Client: The target is a DUF6950 family protein from Caulobacteraceae, with this sequence: MLDRFLEEATARRFRDGEWDCQLFPAEWVLRVTGLDPAAEWRGRYSTALGRERILKRGGGPLAVMTKGAESVGLQRTSEPKRGDIGLIRVGGRHYGAVCLGGLWAVATSKGLAAVKPDEVERAWGGAAWLSS

The starting nanobody, numbered sequentially along its chain, is: QVQLVESGGGLVQPGGSLRLSCVDSRSFSGLYVANWYRQAPGKERELVAALLSFFQSEYADSVKGRFTISRDNAKNTVYLQMRDLKPEDTAVYYCNLRSLITRSSRPWGQGTQVTVSS

A model of the two together, with the target as the first chain:
């Protein structure tokens, strides 16, 4: 399931409010669980400024992503595995990301990329969503 | 069917430069890590450089500041620009391409010989 999701993601075009650095991991969770951790804000913006405004109103990217992850029953993990999601930092920027093992997949304006993060601020997974 | 082809090696004097090329017969599209390794006679193959994404690269300490890994997606080519070459850089250089989606790698190519001698 993840391999197919990632293959499809390599063809996606970055578009704020539809497919971007925050919605990418949310779409993976939606695909696996049928529950959208971004339901409250998906489609509510169409620019980078709009995305940042939504994140600020929610208390920042960590607070927004935590609320979304908890709303669909994901649990925090200190040992992220392939298929878990997280908030990472690279070059001073935050990204929502999907764990690939030692590297993380992120959606960027230049496409899907694999990165080695400077920091994994927080990660989430769940035995139930990984067991299938 | 899919092959990596290394080229650009040769004989060069200390302090010289070479640019190695690695061509994949198919596109580099998708999530991958491109690597350059080298192997000197009687030694283990060692990682020299890695291109993790279009903006992240890592280098062995012995080549930092002298070697640069890059790629040209239009030409399906990964490069290793080597500058200030030293006799210790003498080796067969191999490229490697590993998919982060399927977690498979291309087979090793024949490599390209770099010889640095006075």
């Amino acid at each position: 399931m993840l391999d197919r999701f990632l293959e499809e993601a390599t063809a996606r075009r970055f578009r704020d409010g539809e497919w971007d650095c925050q919605l990418f991991p949310a779409e993976w969770v939606l695909r696996v669980t049928g529950l959208d951790p971004a339901a409250e804000w998906r489609g509510r913006y169409s620019t980078a400024l709009g995305r940042e405004r939504i994140l600020k109103r929610g208390g920042g990217p960590l607070a927004v992503m935590t609320k979304g992850a908890e709303s669909v029953g994901l649990q925090r993990t200190s040992e992220p595995k392939r298929g878990d999601i997280g908030l990472i930092r690279v070059g001073g920027r935050h990204y929502g990301a999907v764990c690939l093992g030692g590297l993380w997949a992120v959606a960027t304006s230049k496409g899907l990329a694999a990165v080695k993060p400077d920091e994994v601020e927080r990660a989430w997974g769940g035995a139930a969503w990984l067991s299938s | 069917q899919v092959q990596l082809v290394e080229s650009g090696g040769g004989l060069v004097q200390p302090g010289g430069s070479l640019r190695l090329s690695c061509v994949d017969s198919r596109s580099f599209s998708g999530l991958y890590v491109a690597n350059w390794y080298r192997q000197a006679p009687g030694k283990e193959r060692e990682l020299v450089a890695a291109l993790l994404s279009f903006f992240q690269s890592e280098y062995a300490d012995s080549v930092k500041g002298r070697f640069t890994i890059s790629r040209d997606n239009a030409k399906n080519t990964v490069y290793l620009q080597m500058r200030d070459l030293k006799p210790e850089d003498t080796a067969v250089y191999y490229c490697n391409l590993r998919s982060l989606i399927t977690r498979s790698s291309r087979p090793w190519g024949q490599g390209t010989q770099v010889t640095v001698s006075s």

Consultant: Every structure and every effect on binding here comes from computation, not from experiment.

Client: What are the binder mutations Leu31 to Tyr, Phe54 to Val and Arg103 to Ser likely to do to binding together?

Consultant: Likely diminish it greatly, so the starting design remains the running best. In that design, CDR1's Leu31 rests on the target's Leu112, Ala113 and Ala114, CDR2's Phe54 meets Thr108, Lys110 and Ala113, and CDR3's Arg103 lies against Arg82 despite their like charges. The mutant has no reliable placement, and no single mutation can be blamed.

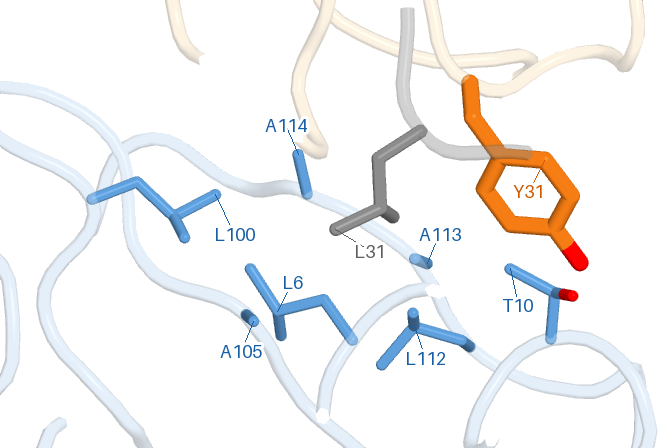
Leu31 to Tyr, with the old side chain gray, the new one orange, and target residues including Leu112, Ala113 and Ala114 blue. Here and below, any dashes link polar atoms that lie close in one sampled model; only those that persist from model to model count as bonds in the text.

Client: Would Phe55 to Leu, Leu100 to Ile and Ile101 to Ser likely compromise the binder's hold?

Consultant: Yes, likely severely. The binder's Phe55 touches the target's Val115. In CDR3, Leu100 meets the target's own Leu100 and Leu103, Ile101 lies along a helix at Asp3, Leu6 and Glu7, and both hydrogen-bond to Arg82 through their backbones. The mutant's position becomes uncertain. Serine removes nonpolar surface, but its effect isn't isolated.

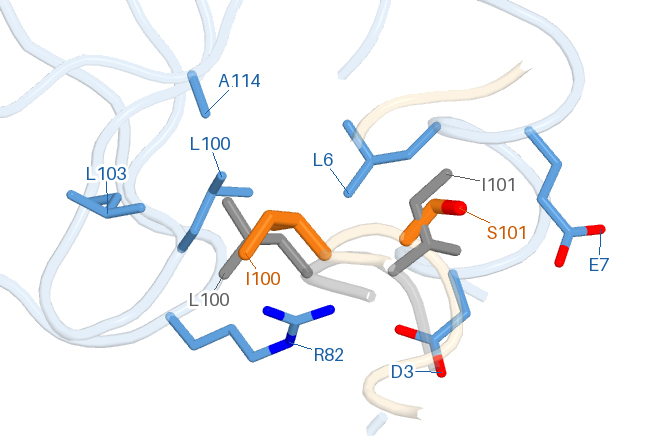
Leu100 to Ile and Ile101 to Ser, near the target's Leu6, Arg82, Leu100 and Leu103.

Client: Does the binder's Leu100 to Phe weaken or strengthen binding?

Consultant: It weakens predicted binding. The ring keeps the target's Leu100 and reaches Ala114, but loses Leu103 and the backbone hydrogen bond to Arg82. The binder's Phe54 also leaves Thr108. I infer that shape matters here as well as hydrophobicity.

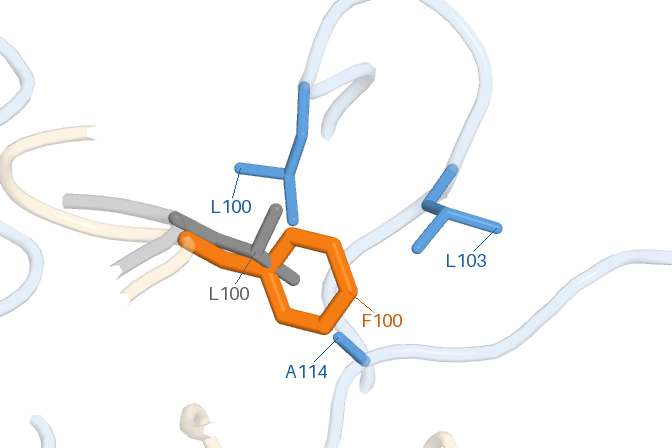
Leu100 to Phe, beside the target's Leu100, Leu103 and Ala114.

Client: Would Gln56 to Phe hurt how this binder sticks?

Consultant: Yes, it's predicted to hurt badly. This CDR2 glutamine lies against the target's Val115 and Lys116 and hydrogen-bonds to the Lys116 backbone. Phenylalanine's side chain cannot make that bond, which may be why no dependable arrangement emerges.

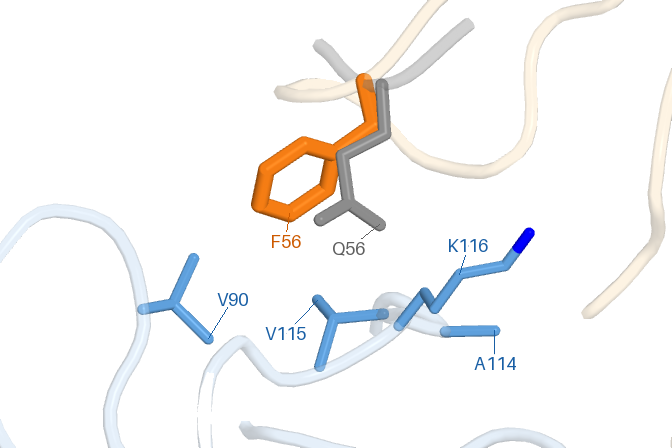
Gln56 to Phe, near the target's Val115 and Lys116.

Client: Will Glu58 to Ile let the binder engage the target more strongly?

Consultant: No, about as strongly in the prediction, so Glu58 stays. Its CDR2 salt bridge with the target's Lys116 becomes a nonpolar contact with that lysine. The binder's Leu52 gains Ala114 and Val115, Phe54 trades Thr108 for Leu112, and Gln56 loses Val115. The bridge seems replaceable, perhaps because these shifts compensate.

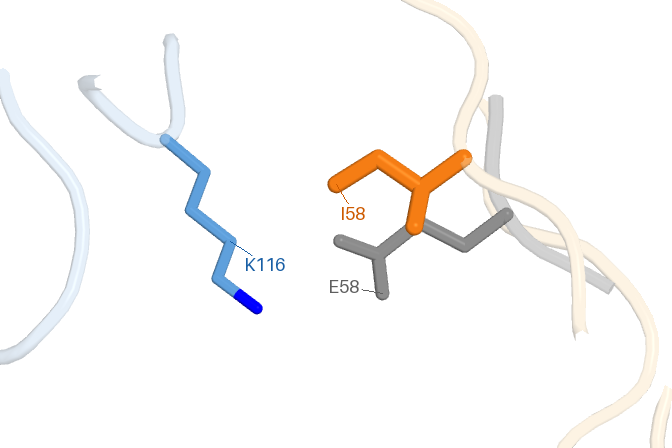
Glu58 to Ile, beside the target's Lys116.

Client: Could you tell me whether the Phe54 to His mutant loses or gains affinity relative to the running best?

Consultant: It gains predicted affinity and becomes the running best. Histidine keeps the target's Thr108 and Lys110 while releasing Ala113, and the binder's Ser53 gains a hydrogen bond to the Ala114 backbone. A smaller, polar ring plausibly suits this polar target loop and lets the neighboring serine settle.

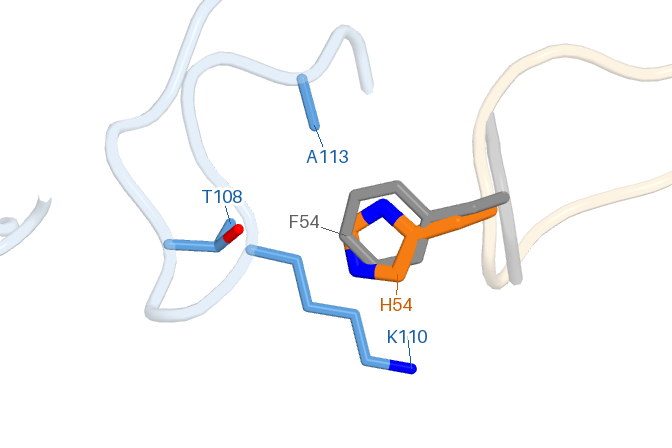
Phe54 to His, with the target's Thr108, Lys110 and Ala113.

Client: What's Leu52 to Pro likely to do to binding?

Consultant: Likely diminish it sharply. Leucine touches the target's Leu103 in the starting design, while the proline mutant cannot be placed with confidence. Proline restricts the backbone and lacks an amide hydrogen, so it may distort the CDR2 stretch that presents Ser53 through Gln56.

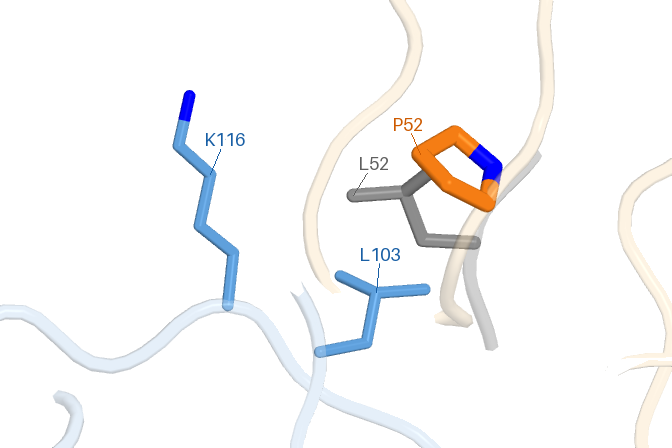
Leu52 to Pro, near the target's Leu103 and Lys116.

Client: Would Ala34 to Val, His54 to Pro and Phe55 to Met likely compromise the hold?

Consultant: Yes, likely by a wide margin. CDR1 position 34 has no lasting target contact either way. Pro54 and Met55 give up their predecessors' contacts with the target's Thr108, Lys110 and Val115, and Ser53 loses its bond to Ala114. The tip of CDR2 appears to let go, though I can't apportion the blame.

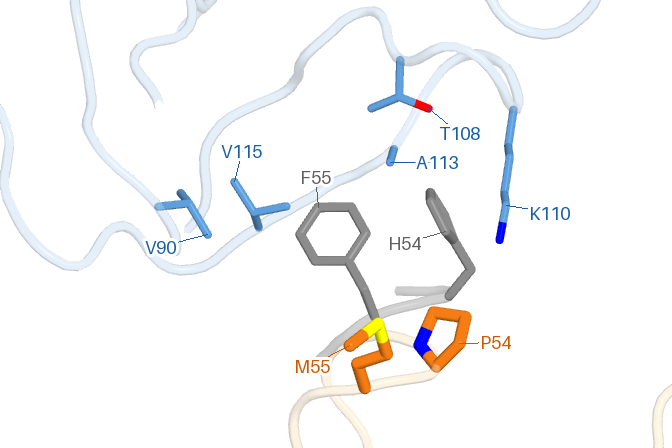
His54 to Pro and Phe55 to Met, near the target's Thr108, Lys110 and Val115.

Client: Does the binder's Leu100 to Gly weaken or strengthen binding?

Consultant: It weakens modelled binding. Glycine only grazes the target's Arg82 and Leu100, losing Leu103 and the backbone hydrogen bond. The binder's Ser53 bond and Arg103 contact also disappear, and new contacts from Leu52 to Lys116 and Phe55 to Val90 don't compensate. Since phenylalanine also falls short, leucine's intermediate size seems to fit.

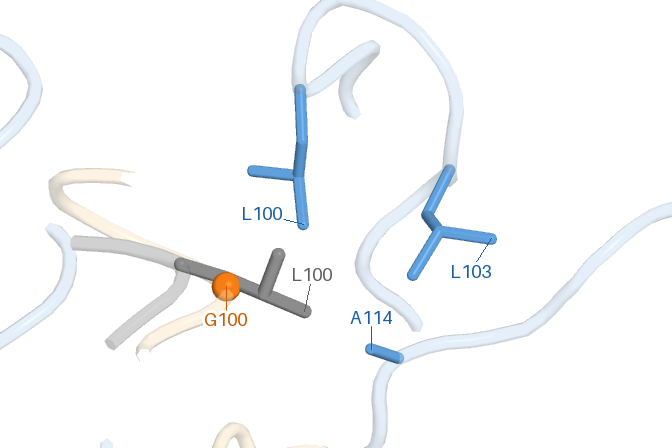
Leu100 to Gly, beside the target's Leu100, Leu103 and Ala114.

Client: Would Phe55 to Leu on its own hurt how the binder sticks?

Consultant: No, it's expected to help, and it joins His54 in the running best. Leucine keeps the target's Val115 and adds Ala113. The binder's Ser53 also reaches Ala113, and His54 now hydrogen-bonds to Thr108. A more compact hydrophobic side chain probably lets CDR2 sit closer. Its earlier failure comes with two CDR3 mutations and with Phe54 still present.

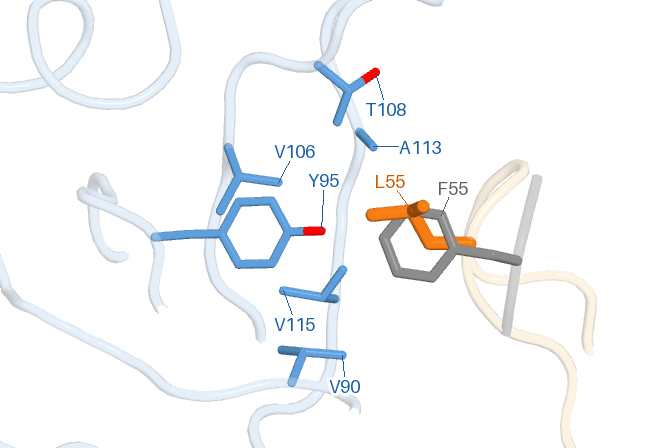
Phe55 to Leu, with the target's Thr108, Ala113 and Val115.

Client: Will His54 to Asn, Leu55 to Val and Ile101 to Tyr let the binder engage more strongly?

Consultant: No, far less strongly, according to the prediction. These mutations disturb CDR2's contacts with the target's Thr108, Lys110, Ala113 and Val115 along with CDR3's contact with the helix. No trustworthy complex emerges to show which matters most.

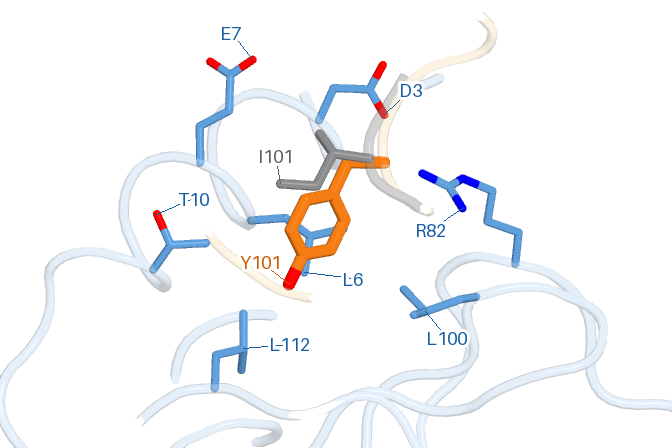
Ile101 to Tyr, with the mutant laid onto the earlier design's pose, near the target's Asp3, Leu6, Glu7 and Arg82.

Client: Does the mutant with Gly30 to Ser, Leu52 to Met and Ile101 to Tyr lose or gain affinity?

Consultant: It loses a great deal of predicted affinity, and its placement is unclear. In the running best, CDR1's Gly30 merely brushes the target's Thr10, and Leu52 only skims Leu103, Ala114 and Lys116. Ile101 is much more engaged, so crowding by tyrosine at the helix is a reasonable suspicion, though an unproven one.

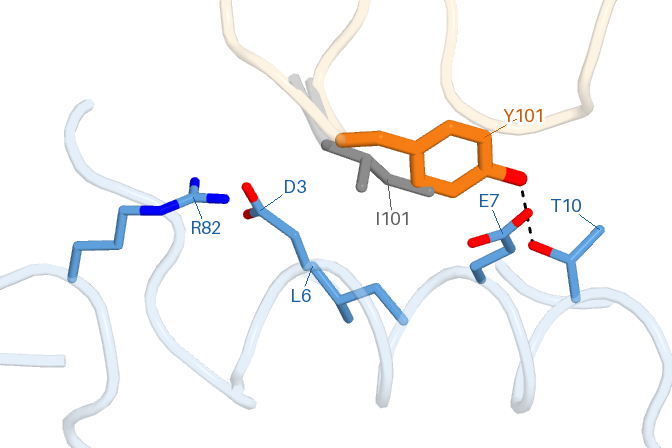
Ile101 to Tyr, near the target's Asp3, Leu6, Glu7 and Arg82.

Client: What's Leu52 to Tyr likely to do to binding?

Consultant: Likely next to nothing, so leucine stays. Tyrosine turns glancing contacts with the target's Leu103 and Lys116 into fuller ones, without a clear benefit. Set beside proline, this suggests the position tolerates bulk better than a constrained backbone.

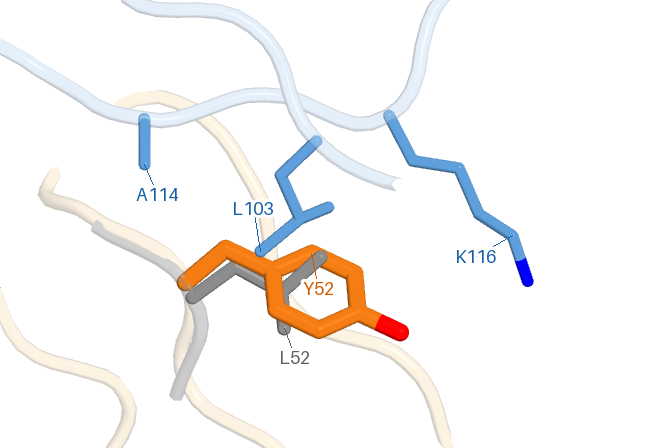
Leu52 to Tyr, with the target's Leu103, Ala114 and Lys116.

Client: Would His54 to Pro, Leu55 to Met and Thr102 to Arg likely compromise the hold?

Consultant: Yes, likely heavily. In CDR3, Thr102 only grazes the target's Asp3, whereas arginine forms a salt bridge with Glu7. But Pro54 loses Thr108 and Lys110, Met55 scarcely reaches Val115, and Ser53 leaves Ala113 and Ala114. The CDR2 losses apparently outweigh anything the bridge offers.

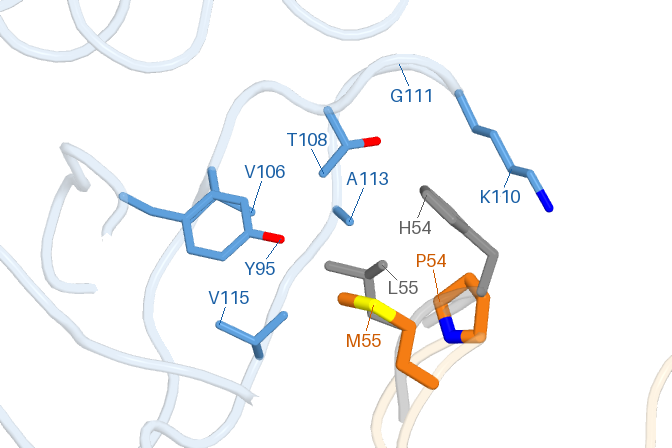
His54 to Pro and Leu55 to Met, near the target's Thr108, Lys110, Ala113 and Val115.

Client: Does His54 to Arg weaken or strengthen binding?

Consultant: It greatly weakens predicted binding. Arginine still hydrogen-bonds to the target's Thr108, but loses histidine's snug contact with that residue and Lys110, while the binder's Ser53 and Leu55 both leave Ala113. The hydrogen bond alone seems insufficient, and a long, positive side chain may sit poorly beside the lysine.

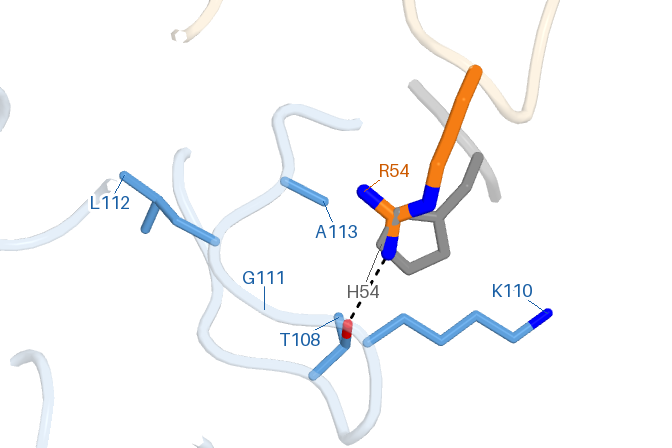
His54 to Arg, with the target's Thr108, Lys110 and Ala113.

Client: Would Ser29 to Arg, Ala34 to Leu and Thr102 to Arg hurt how the binder sticks?

Consultant: No, they should help, according to the prediction, and all three enter the running best. Arg102 again replaces a faint contact with the target's Asp3 with a salt bridge to Glu7, this time with CDR2 unchanged. Neither CDR1 position touches the target steadily, before or after. The bridge is the visible gain, but indirect help from the other mutations remains possible.

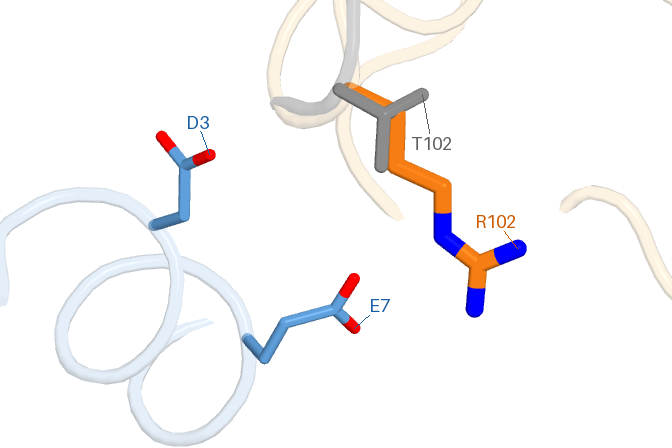
Thr102 to Arg, beside the target's Asp3 and Glu7.

Client: Will Arg98 to Glu let the binder engage more strongly?

Consultant: No, predicted binding is about the same, and Arg98 stays. Neither side chain at this CDR3 position keeps contact with the target, which probably explains why reversing the charge matters so little.

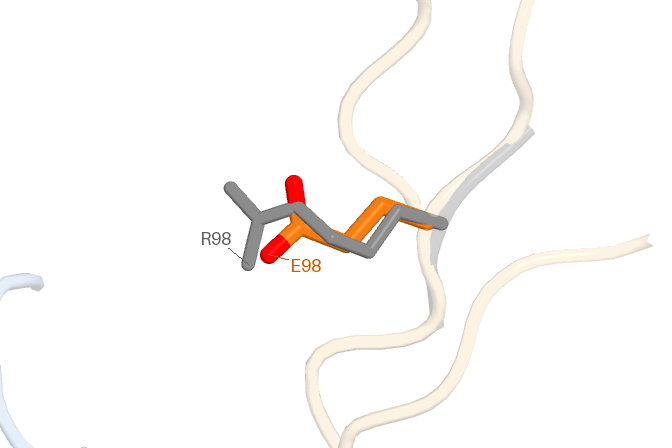
Arg98 to Glu, with no target residue close enough to be drawn.

Client: Does the Gln56 to Tyr mutant lose or gain affinity relative to the running best?

Consultant: It loses much of its predicted affinity and is set aside. Tyrosine still touches the target's Lys116, but loses Val115 and the backbone hydrogen bond, and the binder's Ser53 leaves Ala114. As with phenylalanine, a bulky ring seems unable to replace glutamine's slender amide, even with a hydroxyl attached.

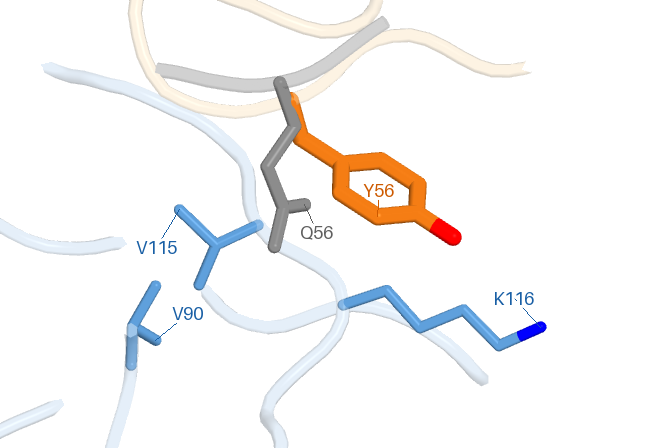
Gln56 to Tyr, near the target's Val90, Val115 and Lys116.

Client: Which design comes out best overall?

Consultant: The one combining Ser29 to Arg, Ala34 to Leu, Phe54 to His, Phe55 to Leu and Thr102 to Arg. It is predicted to bind far better than the start, with a confidently modelled interface. Its sequence is: QVQLVESGGGLVQPGGSLRLSCVDSRSFRGLYVLNWYRQAPGKERELVAALLSHLQSEYADSVKGRFTISRDNAKNTVYLQMRDLKPEDTAVYYCNLRSLIRRSSRPWGQGTQVTVSS

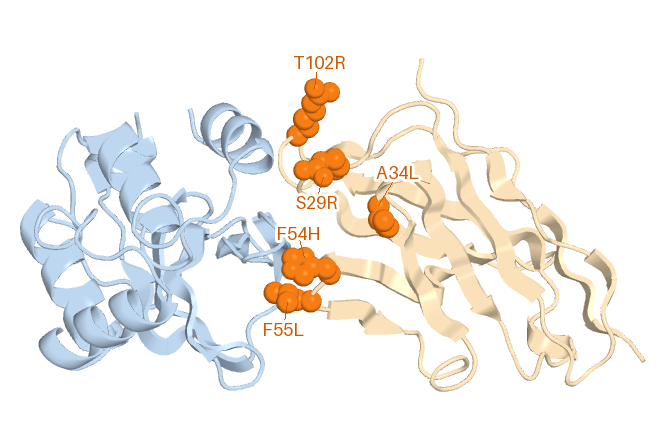
The whole final complex, with the target pale blue, the binder pale orange, and side chains that differ from the start as orange spheres.

Client: What does this target want from a binder?

Consultant: The predictions favor a close fit along the target's stretch from Leu112 to Lys116. The binder's Leu31 and Leu55 supply compact hydrophobic surfaces there, while Ser53 and Gln56 hydrogen-bond to the backbone of Ala114 and Lys116. At binder position 54, they favor histidine's small polar ring against Thr108 and Lys110.

In CDR3, they favor leucine at 100 against the target's Leu100 and Leu103, and retain isoleucine at 101 against the helix, both with backbone bonds to Arg82. Arginine at 102 pairs with Glu7, although its benefit is seen only alongside other mutations. Binder positions 52, 58 and 98 each tolerate a quite different side chain without a predicted gain.

The predictions argue against proline at 52, arginine at 54, aromatic rings at 56, and glycine or phenylalanine at 100. Proline at 54, methionine at 55 and replacements for Ile101 are also suspect, though they appear only in combinations.